Q: The target is V-type ATP synthase subunit F from Anaerolineae: MNKMIVITKSDQVDGFRLAGVDAIGVDDIETVEGLIKSWLKSREQVLLALDDGLFSMLDKDLVNKVYASDDLMLVTIPDRVMSGGENARRKQIYEMIRHATGVQIRFKGENNG

The starting binder is a nanobody: QVQLQESGGGLVQAGDSLRLSCAASGRTSSILVMGWFRQAPGKEREFVAASFYKTYYADSVKGRFTISRNNAKNTVYLQMNSLKPEDTAVYYCVASKMFNEKLVRERELYPYWGQGTQVTVSS

Co-folded model of the target and the binder:
Amino acid sequence: MNKMIVITKSDQVDGFRLAGVDAIGVDDIETVEGLIKSWLKSREQVLLALDDGLFSMLDKDLVNKVYASDDLMLVTIPDRVMSGGENARRKQIYEMIRHATGVQIRFKGENNG
Amino acid sequence: QVQLQESGGGLVQAGDSLRLSCAASGRTSSILVMGWFRQAPGKEREFVAASFYKTYYADSVKGRFTISRNNAKNTVYLQMNSLKPEDTAVYYCVASKMFNEKLVRERELYPYWGQGTQVTVSS
């Protein structure tokens, strides 16, 4: 069964949790790398949504290991400025997750006519 | 472990249309992004188009090429209209389990590549 986890900055994590999404708030790259290494070792089937700023700080060798993994999929979360606001950013993230899972998922607070 | 197989290439005249297909097999449930690169003789591989939750195009093909996708068949298509001699290239299907909007046009995002299909556009 696929698991989906969001890793974002600590001040942004509550918004995802209120929407019913498993989320981890982190502010340091070493913690992020530790989590990724743990998932790679355990061979868990995980869709990881990772803050783009944190992604850009990842060690290059670790990124290559993610590419080589059979079980870890990764999307990056665009920053608030690039998305045109928090509501637009959240909707974009939900659309990426929906396409990645291949299933129509209704998240809490989703505005879908 | 994903395998990509392109089809639909060939020899056409300038102004013609051609549709490329690429079928993915293997661990297709891990595929997020599918797309196309091309390589003209003596040139480096260049981005053409990609499809995930939205579509992306190289400026040189916007308005002429359309990428589409059938996820049930794990297949991506490239509809190429108004073909020009400069579109002559080997077209490669690409795929990735990773998505970053800043990298979608970069070869480095794509670990999976097909063998390529030749498109030749005569003047």

Where do they meet?

A: The nanobody's CDR3 loop pairs with the target strand carrying Leu74 and Thr76, beside target Phe55, Val66 and Tyr67. CDR2 lies against the target helix bearing Gln92, Met96 and His99, and CDR1 reaches target Asp70 and Met73. Numbering is sequential along each chain. All structures and outcomes here are computed predictions, not measurements.

Q: The first round makes p.Ser30Leu in CDR1 and p.Glu108Pro in CDR3. What happens?

A: Predicted binding is about the same, so the starting nanobody remains the working design. Binder residue 30 shifts from target Met73 to Asp70. Residue 108 hydrogen-bonds to target Tyr67 through its backbone, which may be why proline is tolerated.

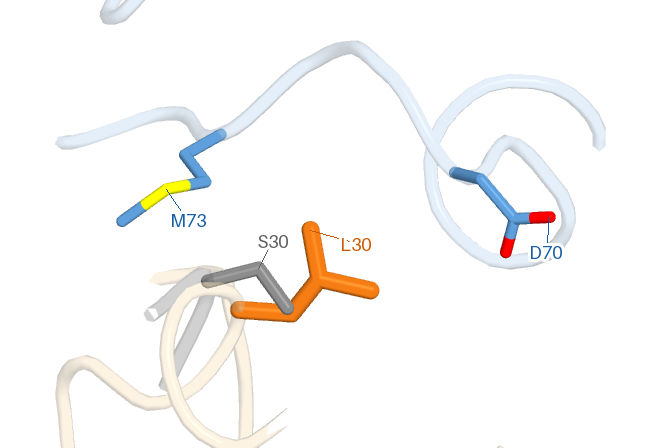
The p.Ser30Leu edit near target Asp70 and Met73, with the old side chain gray, the new one orange and target residues blue. Throughout, dashed lines are the polar contacts of just the one model drawn; the text goes by what most predictions agree on, which may be fewer bonds.

Q: What about p.Tyr53Arg in CDR2?

A: The modelled interface deteriorates sharply. Tyrosine hydrogen-bonds to target Gln92 and rests against Glu95, Met96 and His99. With arginine, the binder cannot be placed reliably, suggesting that a flexible, charged chain cannot replace the ring.

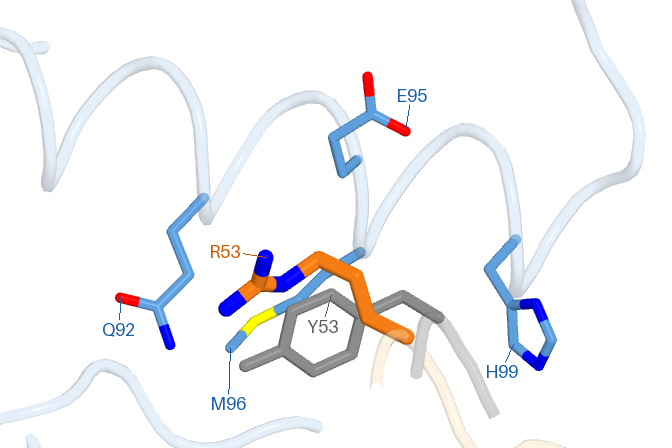
The p.Tyr53Arg edit with target Gln92, Glu95, Met96 and His99.

Q: And p.Ser29Thr in CDR1 with p.Phe52Leu in CDR2?

A: The pair comes out far behind in the prediction, with no dependable binding geometry. Binder Ser29 only grazes target Met73, whereas Phe52 nestles against target Val75, Met96 and His99. Losing the ring is the likelier cause, though this round cannot separate the edits.

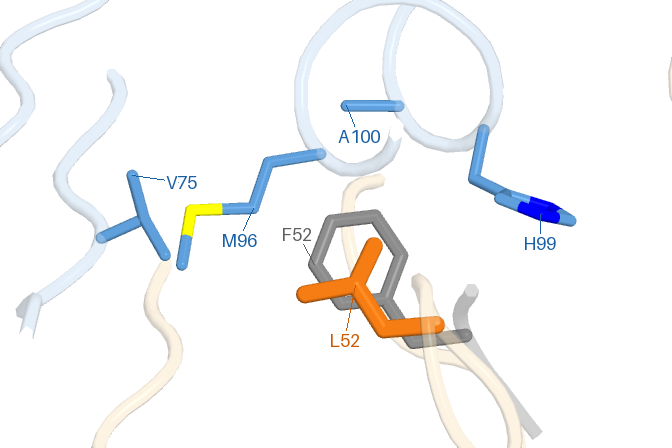
The p.Phe52Leu edit with target Val75, Met96, His99 and Ala100.

Q: How does p.Asn100Ser in CDR3 fare?

A: It comes out level in the prediction and is not kept. Serine still touches target Thr76 but loses asparagine's hydrogen bond to target Asp52, so that bond appears dispensable.

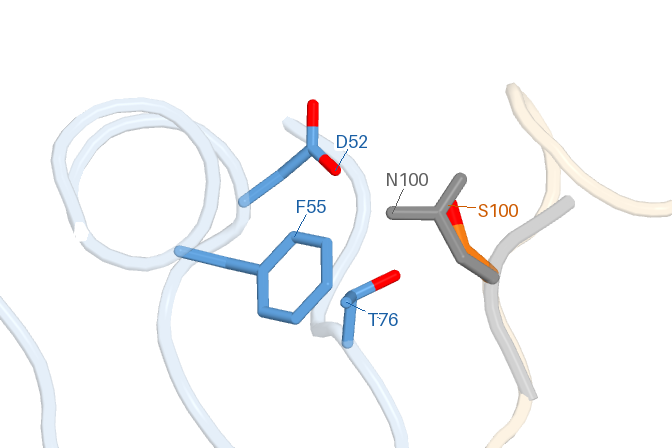
The p.Asn100Ser edit beside target Asp52, Phe55 and Thr76.

Q: What follows from p.Phe52Pro with p.Pro111Gln in CDR3?

A: Predicted binding is much weaker, and the binder's placement becomes uncertain. The edits remove both the aromatic ring facing target Met96 and the proline resting on target Tyr67. The new proline might also distort CDR2.

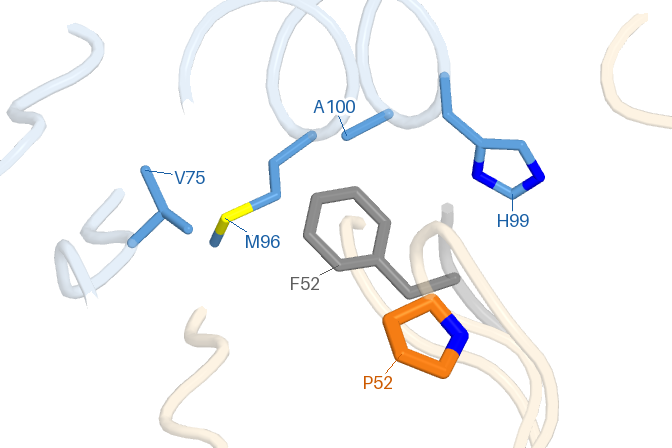
The p.Phe52Pro edit among target Val75, Met96, His99 and Ala100.

Q: And p.Met98Ile with p.Lys102Arg, both in CDR3?

A: The modelled interface improves, and this becomes the working design. Isoleucine fits against target Phe55, Val66, Tyr67 and Leu74, as methionine does. Arginine keeps the salt bridge to target Asp52 and adds close contact with that residue and Met82. A stiffer hydrophobic side chain or a broader charged group could each help, so neither gets sole credit.

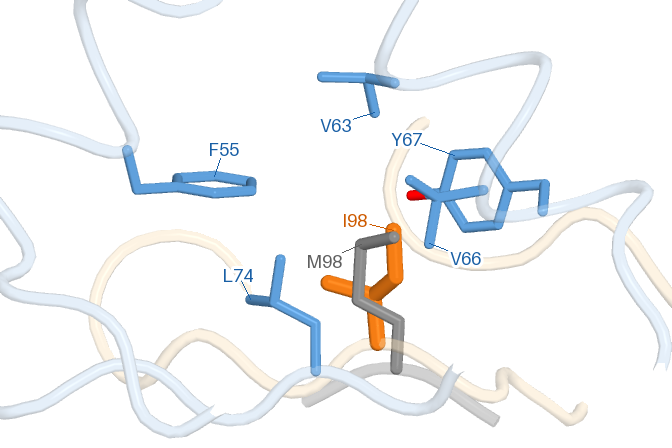
The p.Met98Ile edit with target Phe55, Val63, Val66, Tyr67 and Leu74.

Q: What does p.Phe52Leu do alone?

A: It gives a far poorer predicted binder. Leucine touches target Ala100 and its backbone hydrogen-bonds to His99, but the ring's packing against Val75, Met96 and His99 is gone. Hydrophobicity alone seems insufficient here.

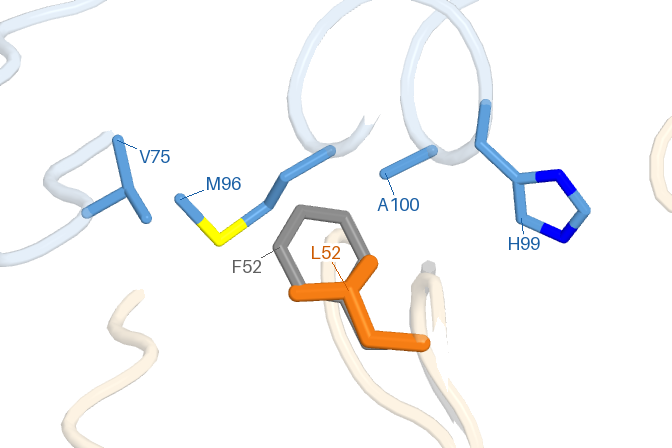
The p.Phe52Leu edit beside target Val75, Met96, His99 and Ala100.

Q: How about p.Lys97Tyr and p.Ile98Leu in CDR3?

A: They come out behind in the prediction. Tyrosine gains a hydrogen bond to target Asp70 but gives up lysine's bonds to the backbone of Tyr67 and Ser69. Leucine loses contact with target Val66. Either loss could matter.

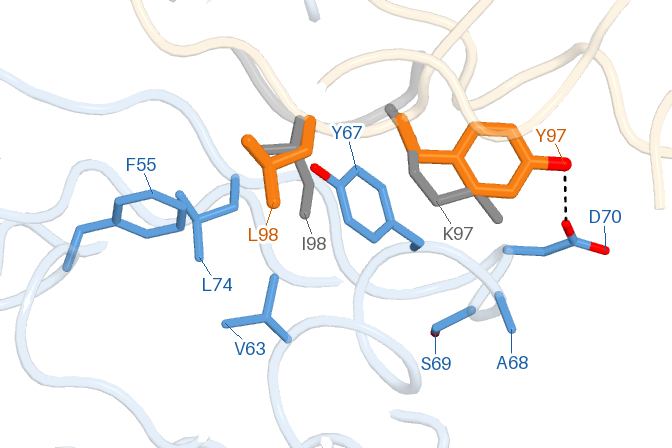
The p.Lys97Tyr and p.Ile98Leu edits with target Phe55, Tyr67, Ser69, Asp70 and Leu74.

Q: What about p.Phe52Trp with p.Leu109Lys in CDR3?

A: Predicted binding is weaker. Tryptophan keeps phenylalanine's partners, but binder Phe99 loses target Met96 and binder Leu32 loses target Ala100, perhaps through crowding. Residue 109 also drops its backbone hydrogen bond to target Tyr67, so the cause is unresolved.

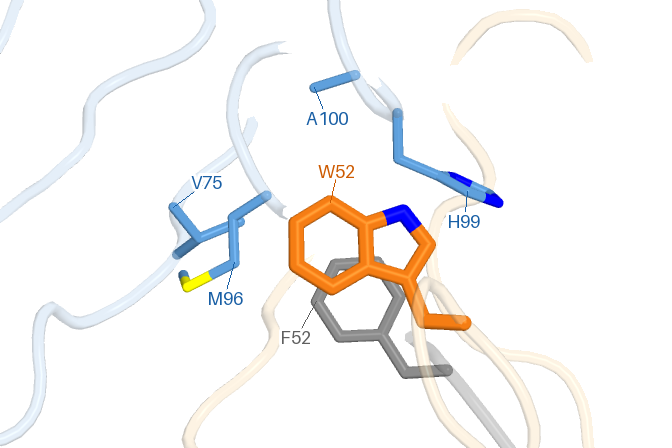
The p.Phe52Trp edit with target Val75, Met96, His99 and Ala100.

Q: And p.Ile98Phe?

A: The modelled interface deteriorates greatly. The ring reaches target Thr76 in place of Val66, while binder Arg102 loses its packing against target Asp52 and Met82. The extra bulk plausibly displaces the loop.

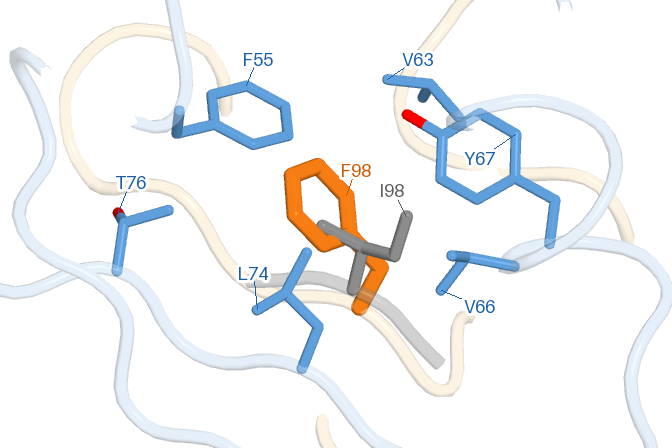
The p.Ile98Phe edit among target Phe55, Val66, Tyr67, Leu74 and Thr76.

Q: The next round pairs p.Asn100Ser with p.Pro111Lys. What is the result?

A: It is a better predicted binder, and both edits enter the working design. Serine keeps target Thr76 while letting go of Asp52 and Phe55, and lysine lies against target Tyr67 as proline does. The serine edit alone is neutral in the earlier background, which hints at lysine or the combination, but the contacts do not explain the gain.

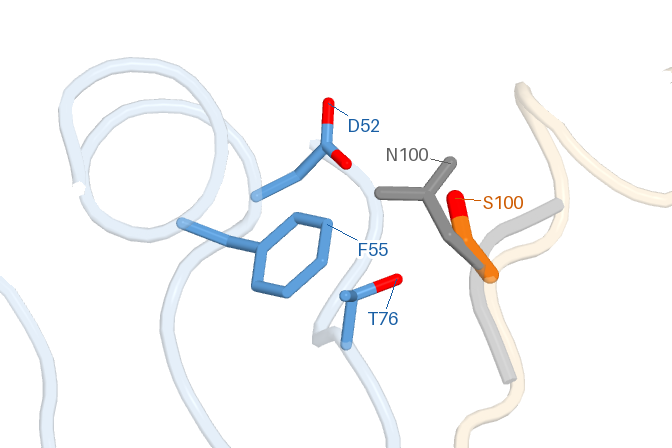
The p.Asn100Ser edit with target Asp52, Phe55 and Thr76.

Q: What does p.Lys97Asn do?

A: Predicted binding is stronger, and the edit is carried forward. Lysine's side chain hydrogen-bonds to the target backbone at Ser69, whereas asparagine's reaches it at Val66, Ser69 and Leu72. Main-chain pairing with target Leu74 persists. The short amide seems well matched to these exposed backbone groups.

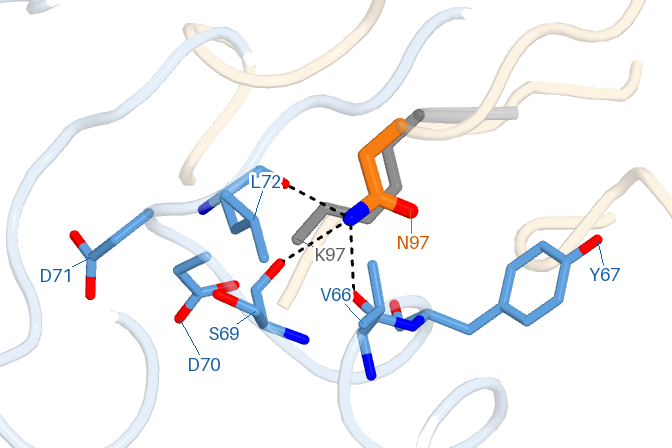
The p.Lys97Asn edit beside target Val66, Tyr67, Ser69 and Leu72.

Q: And p.Tyr53Asn with p.Ile98Leu?

A: This is a poorer predicted binder. Asparagine stays on the target helix but loses tyrosine's hydrogen bond and packing with Gln92, and leucine again misses target Val66. Shorter reach, different branching or both may be responsible.

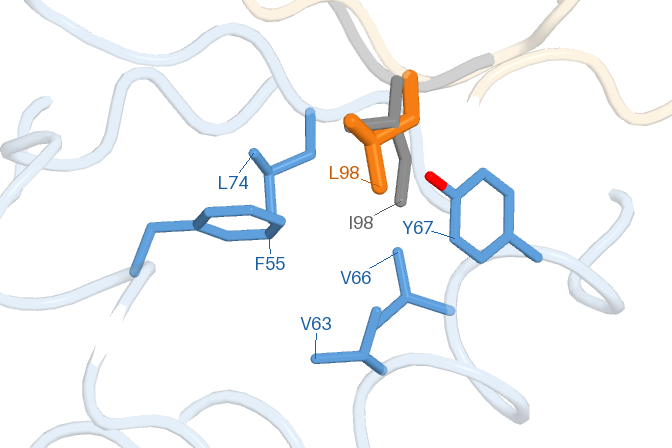
The p.Ile98Leu edit with target Phe55, Val63, Val66, Tyr67 and Leu74.

Q: How do p.Phe99Leu and p.Leu109Tyr in CDR3 fare?

A: They fall far behind in the prediction. Binder residue 99 keeps its backbone pairing with target Leu74 and Thr76, but trades Met96 for Val75. Tyrosine gains contact with target Tyr67, while binder Asn97 loses it and binder Arg102 loses a hydrogen bond to target Ser56. Removing one ring or adding the other may unsettle the loop.

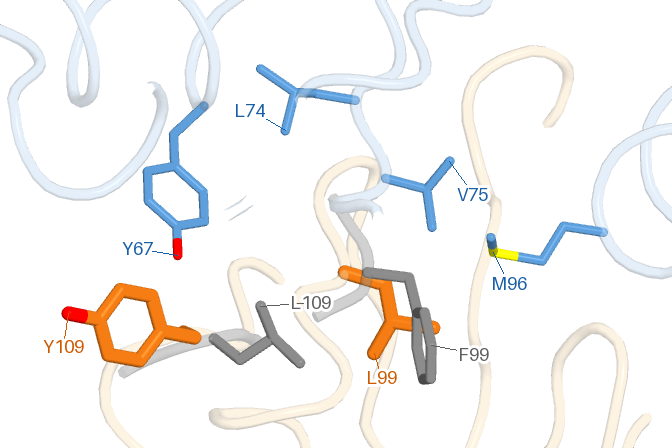
The p.Phe99Leu and p.Leu109Tyr edits with target Tyr67, Leu74, Val75 and Met96.

Q: What about p.Ser29Arg?

A: Predicted binding is essentially unchanged, and the working design stands. Where serine merely brushes target Met73, arginine meets Gln45 and forms a salt bridge with Asp71. At the rim, water may compete with such a bridge.

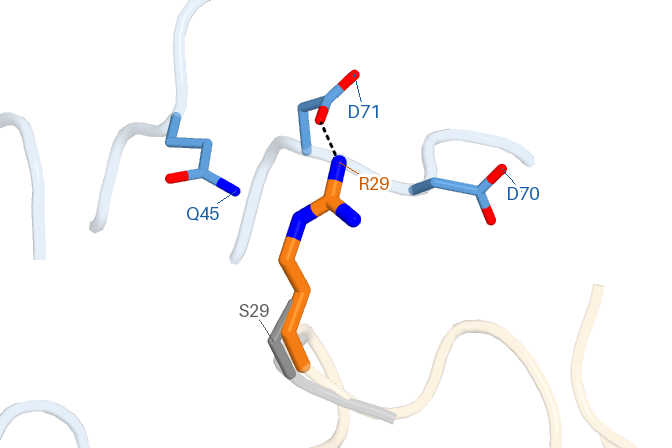
The p.Ser29Arg edit near target Gln45, Asp70 and Asp71.

Q: And p.Ile98Glu with p.Tyr112Phe in CDR3?

A: The modelled interface deteriorates severely, and the nanobody docks differently. Glutamate leaves isoleucine's hydrophobic patch for target Ser38 and a salt bridge with Lys41. Binder residue 112 goes from skimming target Asp70 to no consistent contact. The cost of burying a charge is the likelier cause, though it is not isolated.

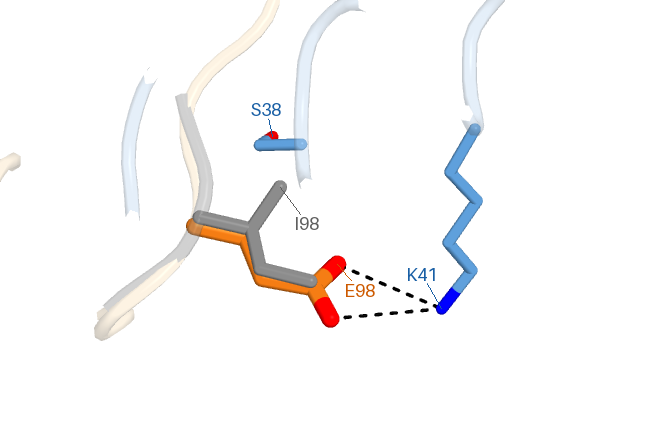
The p.Ile98Glu edit near target Ser38 and Lys41, with the old binder overlaid on the new pose.

Q: Which design is best overall?

A: The one carrying p.Lys97Asn, p.Met98Ile, p.Asn100Ser, p.Lys102Arg and p.Pro111Lys. It is a far better predicted binder than the start, with a confidently modelled interface: QVQLQESGGGLVQAGDSLRLSCAASGRTSSILVMGWFRQAPGKEREFVAASFYKTYYADSVKGRFTISRNNAKNTVYLQMNSLKPEDTAVYYCVASNIFSERLVRERELYKYWGQGTQVTVSS

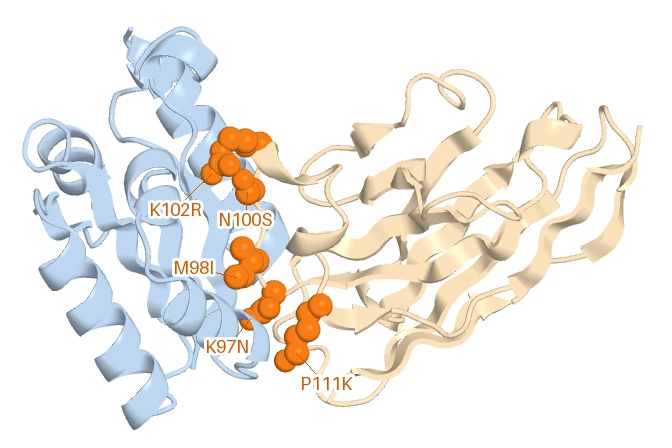
The final complex, with the target pale blue, the binder pale orange and side chains differing from the start as orange spheres.

Q: What does this target want from a binder?

A: The predictions favor a CDR3 backbone paired with target Leu74 and Thr76. On that loop, they favor asparagine at 97 to bond with the target backbone and isoleucine at 98 to fill the hydrophobic patch as far as target Val66. Aromatic rings at binder 52 and 53, and probably 99, cover the helix around target Met96. Binder Arg102 facing target Asp52, Ser100 on target Thr76 and Lys111 on target Tyr67 also fit, though their gains appear only in paired edits.

The predictions disfavor losing the CDR2 rings or putting phenylalanine at 98. Paired edits also caution against leucine or a negative charge at 98 and tryptophan at 52, while an extra salt bridge from CDR1 offers little.